Minibinder design against a bacterial cupin type-2 domain protein

The site on this bacterial cupin type-2 domain-containing protein poses a problem of mixed chemistry. Its strands and loops set acidic and basic side chains beside histidines and hydrophobic patches, and a binder that covers them must repay the cost of displacing water from the polar groups. All structures and binding outcomes here come from computation, and nothing has been measured.

Target sequence: MKKCVDYFKEAEFLEEALNKVTHIKTEELGSDVYYFKSGQVLDFHRHKSDQIFFVLKGEGTFYLEDQDGNTEQYDVRPGFSMLAPKTVWHKLVNTGSDELIAVQVTYLPTDLEQKK

The starting design, a 94-residue helical minibinder: GFSDQEVSAALAYLMNAGDPDFQSAGALLVIEAALRDARERARFKRGISRLEATFRRKLRDPDFDPDRARQYRQYLRNLAEGRREFEAADRANR

Modelled complex:
Amino acid sequence: MKKCVDYFKEAEFLEEALNKVTHIKTEELGSDVYYFKSGQVLDFHRHKSDQIFFVLKGEGTFYLEDQDGNTEQYDVRPGFSMLAPKTVWHKLVNTGSDELIAVQVTYLPTDLEQKK
Amino acid sequence: GFSDQEVSAALAYLMNAGDPDFQSAGALLVIEAALRDARERARFKRGISRLEATFRRKLRDPDFDPDRARQYRQYLRNLAEGRREFEAADRANR
């Protein structure tokens, strides 16, 4: 299990789709980094756990939509942190001209009620 | 046709099958519509092939991080499942 990661040195961007990479994960904590080329999208989704995102590089737009259709939108850049509250739809887009790097941290499990 | 952004999001959905971060109604609708159109099926299979080539290239490096390698092998399995859906639709819609 890795305990220290350089997200810039380990960066890997894909031409066809954003790249989600899991470097650090425990039984209770998940952390993923997202590597977006310009225009790439982490489309609307939601979880049963809260998530916090941090922007490390680039510029993006973070969207929220609740179950009543109320929306929020934030232009984000390095130094920004964004809350995706549990059950709220969220979306992150690389709206800049350069690469976007965002890391998220959440508590696990994210889908306690879903079994196979 | 679909925009590059829509195709990219749908490819991310296929690559990350079963991941809640990628359970997008929009991506699913794009995939379902693409399955009905021969030109879009070909476009998606090309995107899948390019992703597979990238992951296979990384996996040939003996120094590639083992945890990353495990994840990229899962991506290849997910993409193979997605490809089978497009190939089945080709047969069904000849």

Each candidate adds mutations to the running best, initially the starting design. Mutations are always in the binder, and target residues are identified as such.

The first candidate changes aspartate 21 to proline and leucine 51 to methionine. Asp21, in a loop, forms a salt bridge with target Lys20 and hydrogen bonds with target Tyr34 and His47, while Leu51, in helix 3, rests against target Leu14 and Glu16. Checked in silico, the pair looks like a large downgrade. Pro21 reaches target Leu112 and Gln114 instead, and Met51 keeps only Glu16. Proline cannot supply the carboxylate's polar contacts, a likely part of the cost.

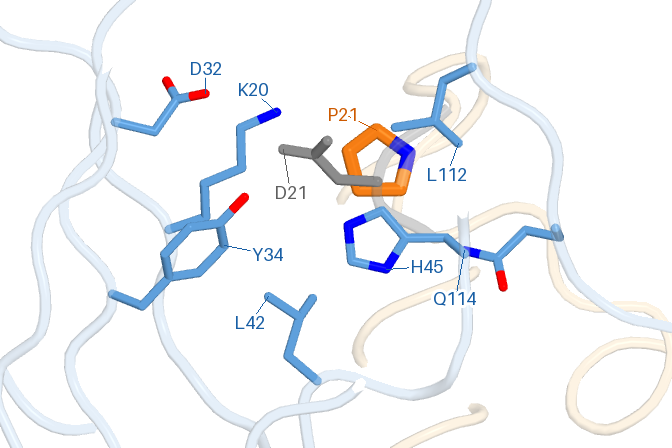
Aspartate 21 to proline near target Lys20, Tyr34 and Leu112, with the old side chain gray, the new one orange and target residues blue. Here and below, any dashes link polar atoms that lie close in one sampled model; the discussion ignores those that don't recur across predictions.

Next come leucine 11 to threonine and arginine 50 to tyrosine. Leu11 grazes target Glu16 and Ala17, and Arg50 forms a salt bridge with that glutamate. With these mutations, affinity will probably stay put. Thr11 settles against both target residues and Tyr50 lies against Glu16, so the salt bridge is either dispensable or offset by packing. Neither mutation is kept.

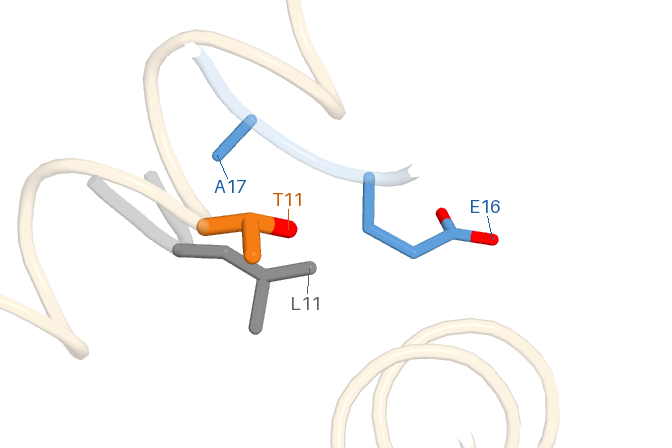
Leucine 11 to threonine beside target Glu16 and Ala17.

Aspartate 19 to phenylalanine is paired with leucine 51 to threonine. Asp19 is another salt-bridge partner of target Lys20, and Leu51 covers target Leu14 and Glu16. The model suggests that this leaves affinity far lower than before. It cannot place the binder reliably, so no new contacts explain the result, though lost charge pairing and hydrophobic bulk are plausible causes.

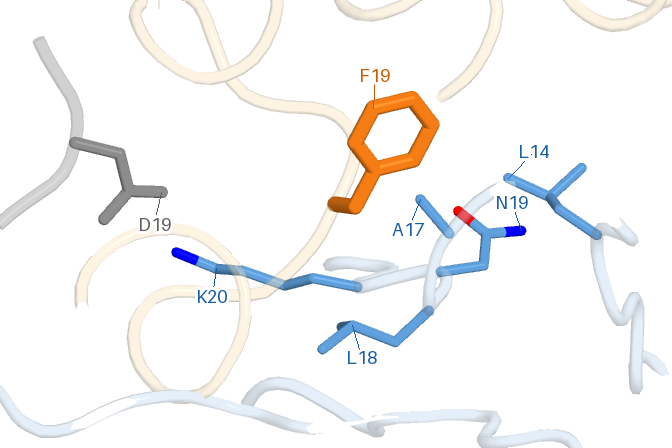
Aspartate 19 to phenylalanine, overlaid on the earlier pose near target Leu18, Asn19 and Lys20.

Another candidate combines proline 20 to aspartate, aspartate 21 to serine and aspartate 65 to methionine. Pro20 skims target His45, Asp21 links target Lys20, Tyr34 and His47, and Asp65 pairs with target Lys2. Predicted binding deteriorates sharply. Asp20 meets target Leu112 and Met65 meets target Glu10. Ser21 still hydrogen-bonds to Lys20 and Tyr34, but a neutral hydroxyl may be a poor substitute for a charge, and the Lys2 bridge is gone too.

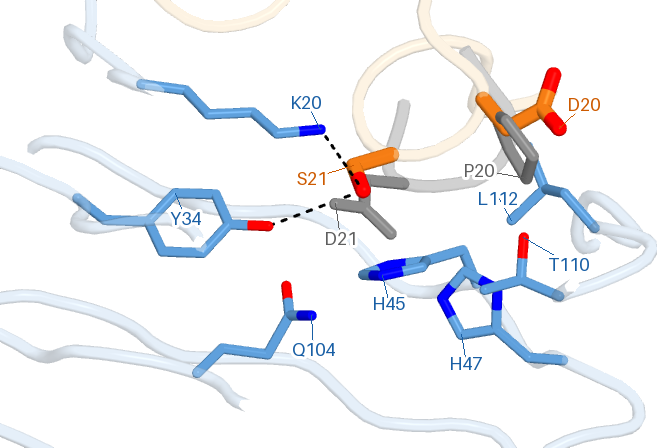
Aspartate 21 to serine and proline 20 to aspartate near target Lys20, Tyr34 and Leu112.

Serine 8 to glycine, proline 20 to alanine and leucine 51 to alanine follow. Ser8 hydrogen-bonds to the backbone of target Glu16, Pro20 is just within reach of target His45, and Leu51 touches target Leu14 and Glu16. With these in place, the binder is predicted to underperform the running best. Ala20 finds target Leu112, but Gly8 loses the hydrogen bond, and both Ala51 and binder Met15 let go of Leu14. The smaller side chains probably leave the interface underfilled.

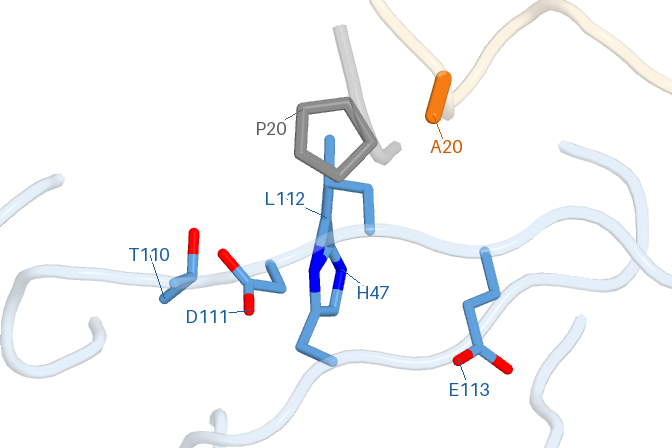
Proline 20 to alanine near target His47 and Leu112.

The next candidate has aspartate 21 to glycine, phenylalanine 22 to isoleucine and arginine 50 to lysine. Asp21 holds its polar network around target Lys20, Phe22 nestles among target Leu18, Lys20 and Leu42, and Arg50 pairs with target Glu16. In silico, this looks like a downgrade. Gly21 offers only a backbone hydrogen bond to target His45, Ile22 misses both leucines, and Lys50 touches Glu16 without a salt bridge. The loop seems to lose polar and hydrophobic anchoring together.

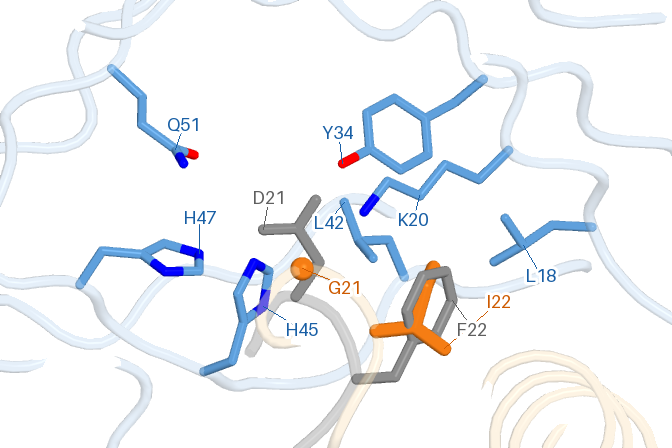
Aspartate 21 to glycine and phenylalanine 22 to isoleucine near target Leu18, Lys20, Leu42 and His45.

In helix 1, serine 8 to leucine accompanies alanine 9 to isoleucine. Ser8 bonds to the target's Glu16 backbone, while Ala9 has no lasting partner. Affinity will probably fall steeply. Leu8 lies against target Glu16 and Gln40, and Ile9 against target Val41 and Asp43. The added packing apparently does not make up for the missing hydroxyl.

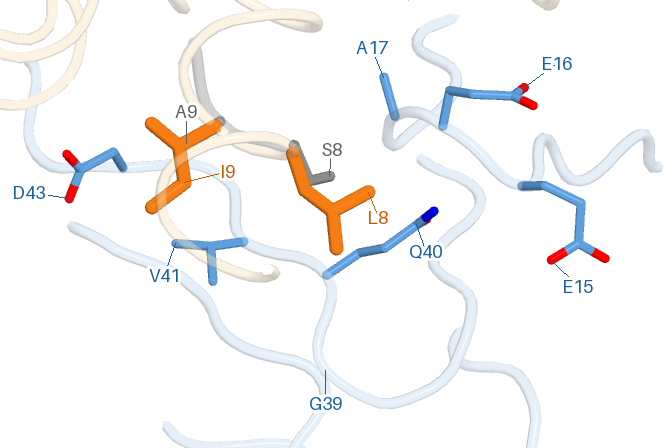
Serine 8 to leucine and alanine 9 to isoleucine near target Glu16, Gln40, Val41 and Asp43.

Alanine 9 to glutamate is then tried with proline 20 to alanine, at positions with little contact beyond Pro20 brushing target His45. The model suggests lower affinity than before. Glu9 reaches target Val41 but brings its charge close to target Asp43, which is probably repulsive. Ala20 again touches target Leu112, and losing proline may also loosen the loop.

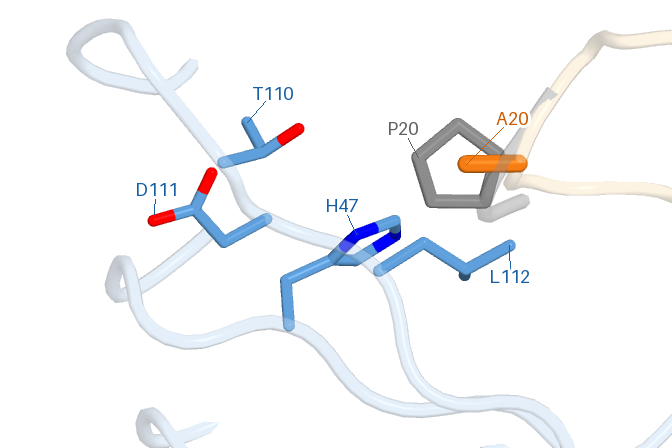
Proline 20 to alanine beside target Thr110, Asp111 and Leu112.

Aspartate 21 to tyrosine and leucine 51 to phenylalanine replace the carboxylate facing target Lys20, Tyr34 and His47 and the leucine facing target Leu14 and Glu16. Computed binding deteriorates greatly. No dependable binding arrangement emerges, so crowding by the rings is only a guess at the cause.

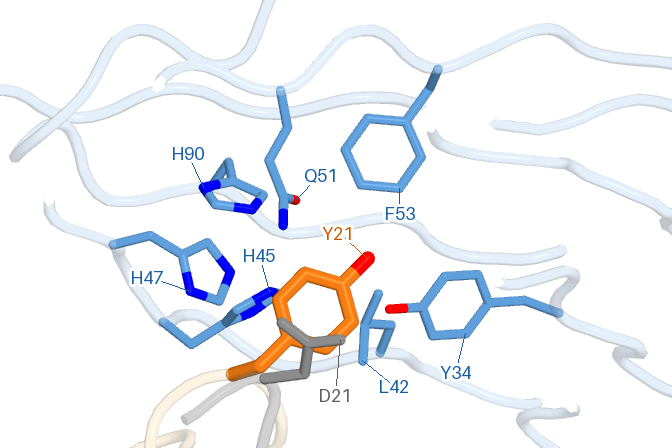
Aspartate 21 to tyrosine, overlaid on the earlier pose near target Tyr34, His45 and His47.

The following candidate brings alanine 9 to leucine, lysine 58 to arginine and tyrosine 75 to arginine. Ala9 lacks a regular contact, Lys58 hardly reaches target Glu12, and Tyr75 hydrogen-bonds to the backbone of target Lys20. With these in place, the binder is predicted to outperform the running best. Leu9 covers target Val41, Arg58 forms a salt bridge with Glu12, and Arg75 adds a hydrogen bond to target Asn19 while keeping the backbone bond. Each suits its partner chemically, though their shares cannot be separated. All three are carried forward.

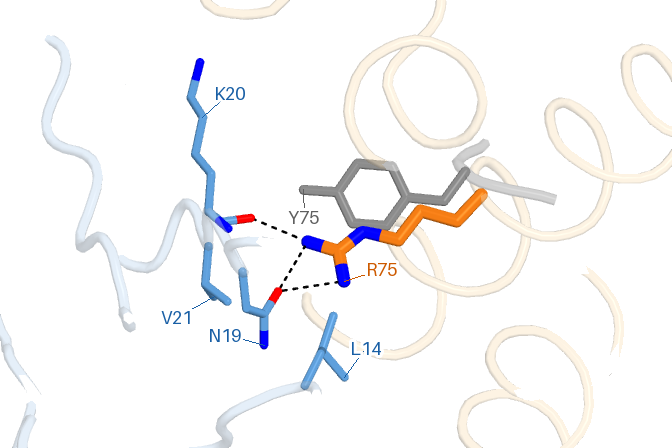
Tyrosine 75 to arginine beside target Asn19 and Lys20.

On this new background come alanine 12 to valine and glutamine 23 to arginine. Ala12 lightly touches target Ala17, and Gln23 leans on target Gln114. The in silico check points to a large downgrade. Val12 presses against Ala17 and Arg23 finds no stable partner, while binder Leu9, Met15 and Asp19 lose target Val41, Leu14 and Lys20, respectively. The branched valine may wedge helix 1 away from the surface.

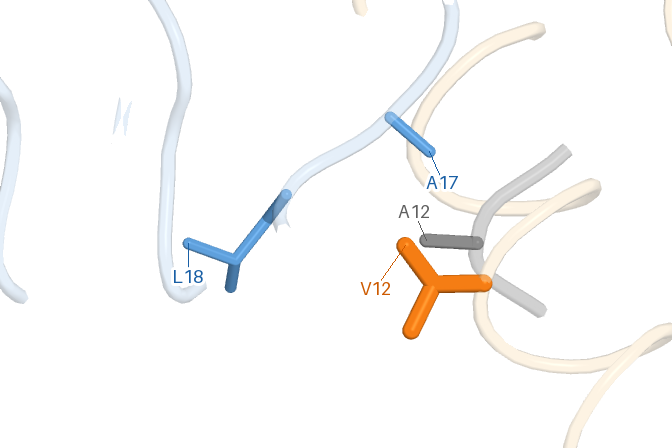
Alanine 12 to valine beside target Ala17 and Leu18.

Phenylalanine 22 to aspartate joins leucine 51 to phenylalanine and arginine 68 to threonine. Phe22 contacts target Leu18, Lys20 and Leu42, Leu51 contacts target Leu14 and Glu16, and Arg68 bridges target Glu10 and Glu12 beside target Val21 and His23. Affinity is expected to drop a long way. The binder shifts, and helix 1 loses target Val41 and Leu14. Asp22 pairs with Lys20 but abandons the leucines, Phe51 keeps only Glu16, and Thr68 scarcely reaches the target. One new salt bridge seems poor compensation for so much packing.

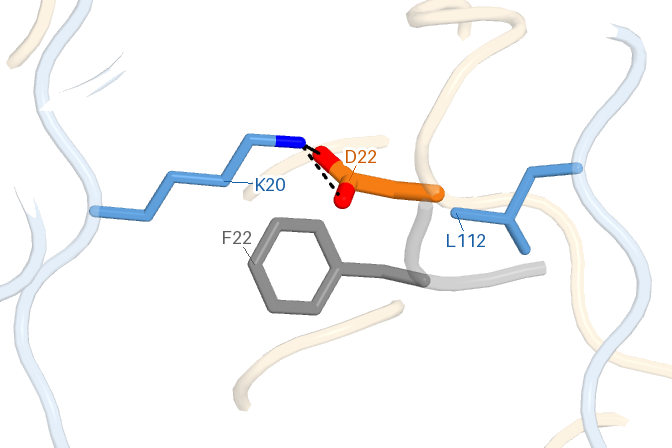
Phenylalanine 22 to aspartate near target Lys20 and Leu112, with the old binder overlaid on the new pose.

Aspartate 21 to tyrosine returns with glutamine 71 to lysine and tyrosine 72 to histidine. Asp21 now bonds to target Lys20, Tyr34 and His45, Gln71 to the backbone of target Thr22, and Tyr72 to target Glu12 and Asn19. The model puts affinity lower than before. Tyr21 makes extensive contacts, including hydrogen bonds to target Gln51 and Gln104, but has no charge for Lys20. Lys71 puts a like charge near that lysine, and His72 loses Asn19. Poorer charge matching may outweigh the extra contact.

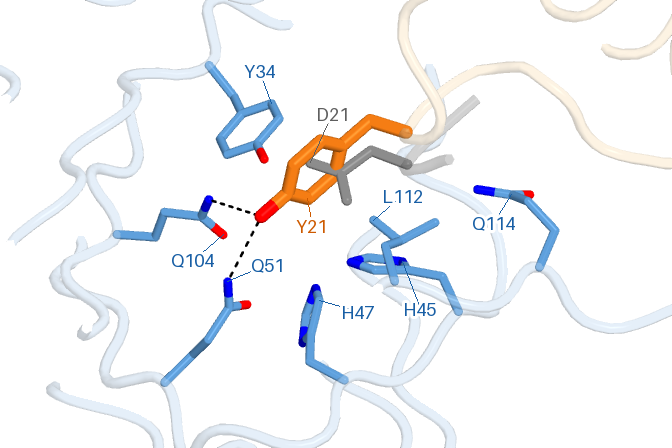
Aspartate 21 to tyrosine among target Tyr34, His45, Gln51 and Gln104.

Next are leucine 11 to phenylalanine, arginine 58 to glutamine and tyrosine 72 to phenylalanine. Leu11 rests on target Glu16, Arg58 pairs with target Glu12, and Tyr72 hydrogen-bonds to target Glu12 and Asn19. Modelled binding deteriorates badly. Phe11 stays on Glu16, but binder Ser8 loses its bond there. Gln58 offers only a neutral hydrogen bond and Phe72 has no hydroxyl to bond with, probably leaving Glu12 poorly satisfied.

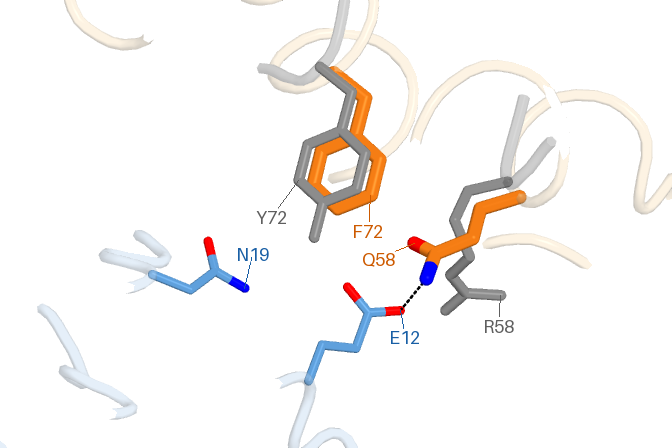
Tyrosine 72 to phenylalanine and arginine 58 to glutamine near target Glu12 and Asn19.

Another candidate carries glutamine 5 to lysine, aspartate 19 to methionine and arginine 75 to methionine. Gln5 touches target Val41 and bonds to the target's Gly39 backbone, Asp19 pairs with target Lys20, and Arg75 bonds to target Asn19 and the Lys20 backbone. So changed, the binder is predicted to fall far short of the running best. Lys5 merely touches Gly39, the methionines make only glancing contact, and binder Asp21 loses its hydrogen bonds. The polar contacts around Lys20 may depend on one another.

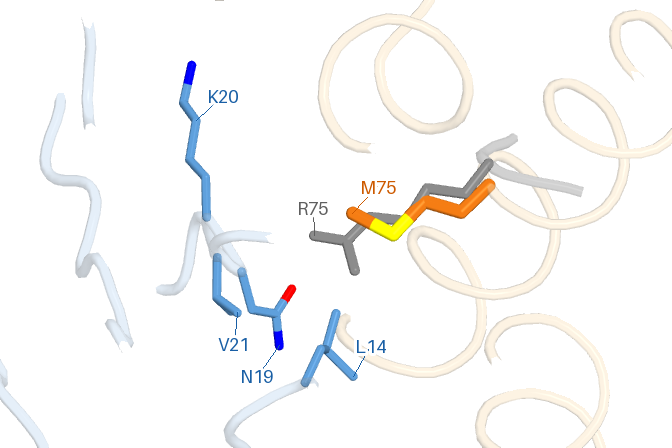
Arginine 75 to methionine beside target Asn19 and Lys20.

Leucine 51 to tyrosine, aspartate 65 to isoleucine and arginine 75 to glutamine alter the partners of target Leu14 and Glu16, of target Lys2, and of target Asn19 and Lys20, respectively. Checked in silico, they look like a major downgrade. The binder's placement is too uncertain for contacts to explain why.

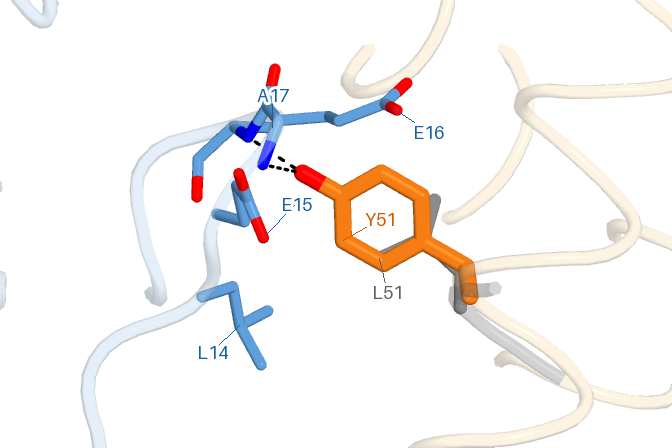
Leucine 51 to tyrosine near target Leu14 and Glu16.

Leucine 9 to isoleucine, alanine 12 to serine and alanine 25 to valine come next. Leu9 covers target Val41, Ala12 grazes target Ala17, and Ala25 touches target Lys116. Affinity will probably stay about level. Ile9 and Val25 keep the same partners, and Ser12 remains in light contact, which suggests that position 12 tolerates small residues. Isoleucine's fit here also makes Leu8 the likelier culprit in their earlier pairing. None of these mutations is kept.

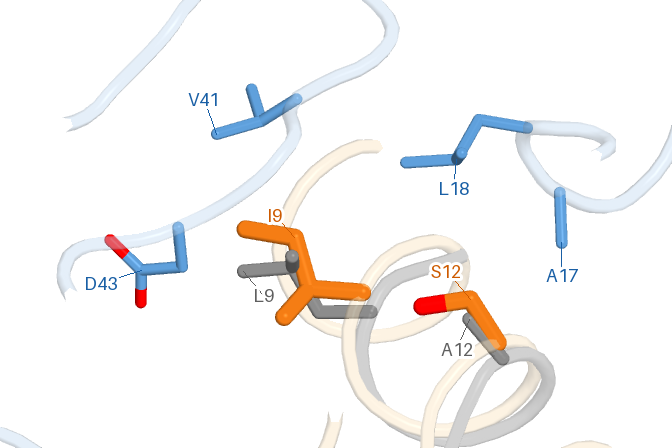
Leucine 9 to isoleucine and alanine 12 to serine near target Ala17, Leu18 and Val41.

Glycine 47 to leucine is combined with arginine 68 to tyrosine. Gly47 sits at the fringe of target Glu16, while Arg68 forms salt bridges with target Glu10 and Glu12, bonds to the Glu10 backbone and touches target Val21 and His23. The model suggests higher affinity than before. Tyr68 lies against all these residues and hydrogen-bonds to the backbone of both glutamates, and binder Asp67 gains a salt bridge with target Lys2. The ring's fit may be worth more than the lost charge. Leu47 adds little contact but could stabilize helix 3, so the credit is uncertain. Both mutations are carried forward.

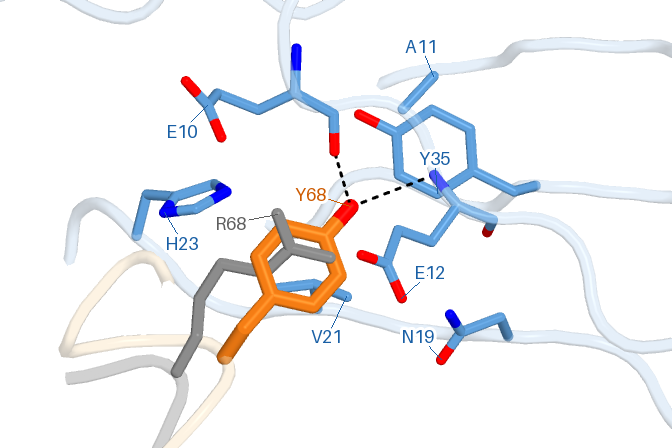
Arginine 68 to tyrosine among target Glu10, Glu12, Val21 and His23.

Then come glutamine 23 to glutamate, serine 24 to aspartate and phenylalanine 64 to tyrosine. Gln23 brushes target Gln114, Ser24 rests against target Asp43, and Phe64 against target Glu12. Predicted binding deteriorates. Glu23 has no consistent partner, and Asp24 sits near Asp43, where repulsion is likely. Tyr64 hydrogen-bonds to Glu12 but may displace binder Tyr68, which loses its hold there.

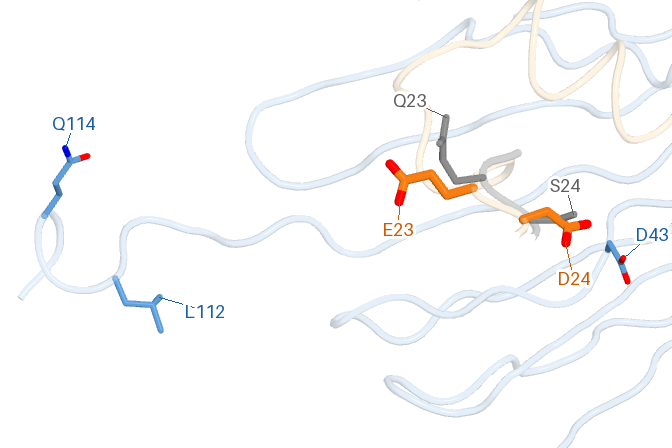
Serine 24 to aspartate and glutamine 23 to glutamate near target Asp43 and Gln114.

The best design overall carries Leu9, Leu47, Arg58, Tyr68 and Arg75. It is predicted to bind far better than the starting design, and its interface is modelled with confidence.

Final sequence: GFSDQEVSLALAYLMNAGDPDFQSAGALLVIEAALRDARERARFKRLISRLEATFRRRLRDPDFDPDYARQYRQRLRNLAEGRREFEAADRANR

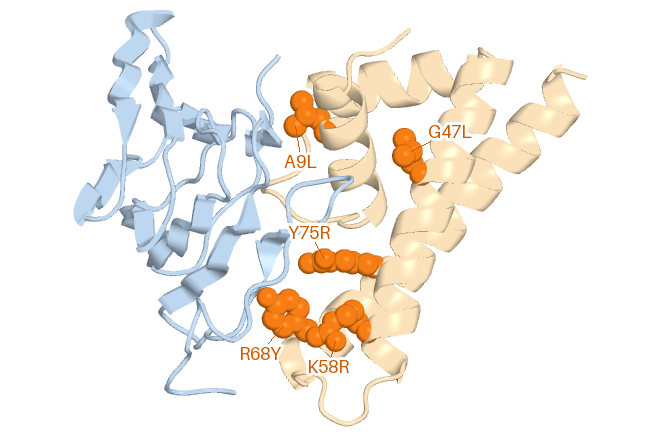
The final complex, with the target pale blue, the binder pale orange and side chains that differ from the start as orange spheres.

Because mutations always come in groups, the preferences at single positions are inferences. The predictions favor a binder loop that meets target Lys20 with Asp19 and Asp21, the latter also bonding to the target's Tyr34, His45 and His47, while aromatic Phe22 covers target Leu18 and Leu42. Around target Glu12 and Asn19 they favor the binder's hydrogen-bond donors Arg58, Tyr72 and Arg75, with Tyr68 fitting against the nearby target backbone. In helix 1 they favor serine at 8 for the target's Glu16 backbone, leucine or isoleucine at 9 for target Val41, and a small residue at 12. Leucine remains the choice at binder position 51, since every candidate that replaces it fares worse in the model. They disfavor acidic residues at binder positions 9 and 24 near target Asp43, added positive charge near target Lys20, and hydrophobic replacements that strip the polar partners from target Glu12 or Lys20.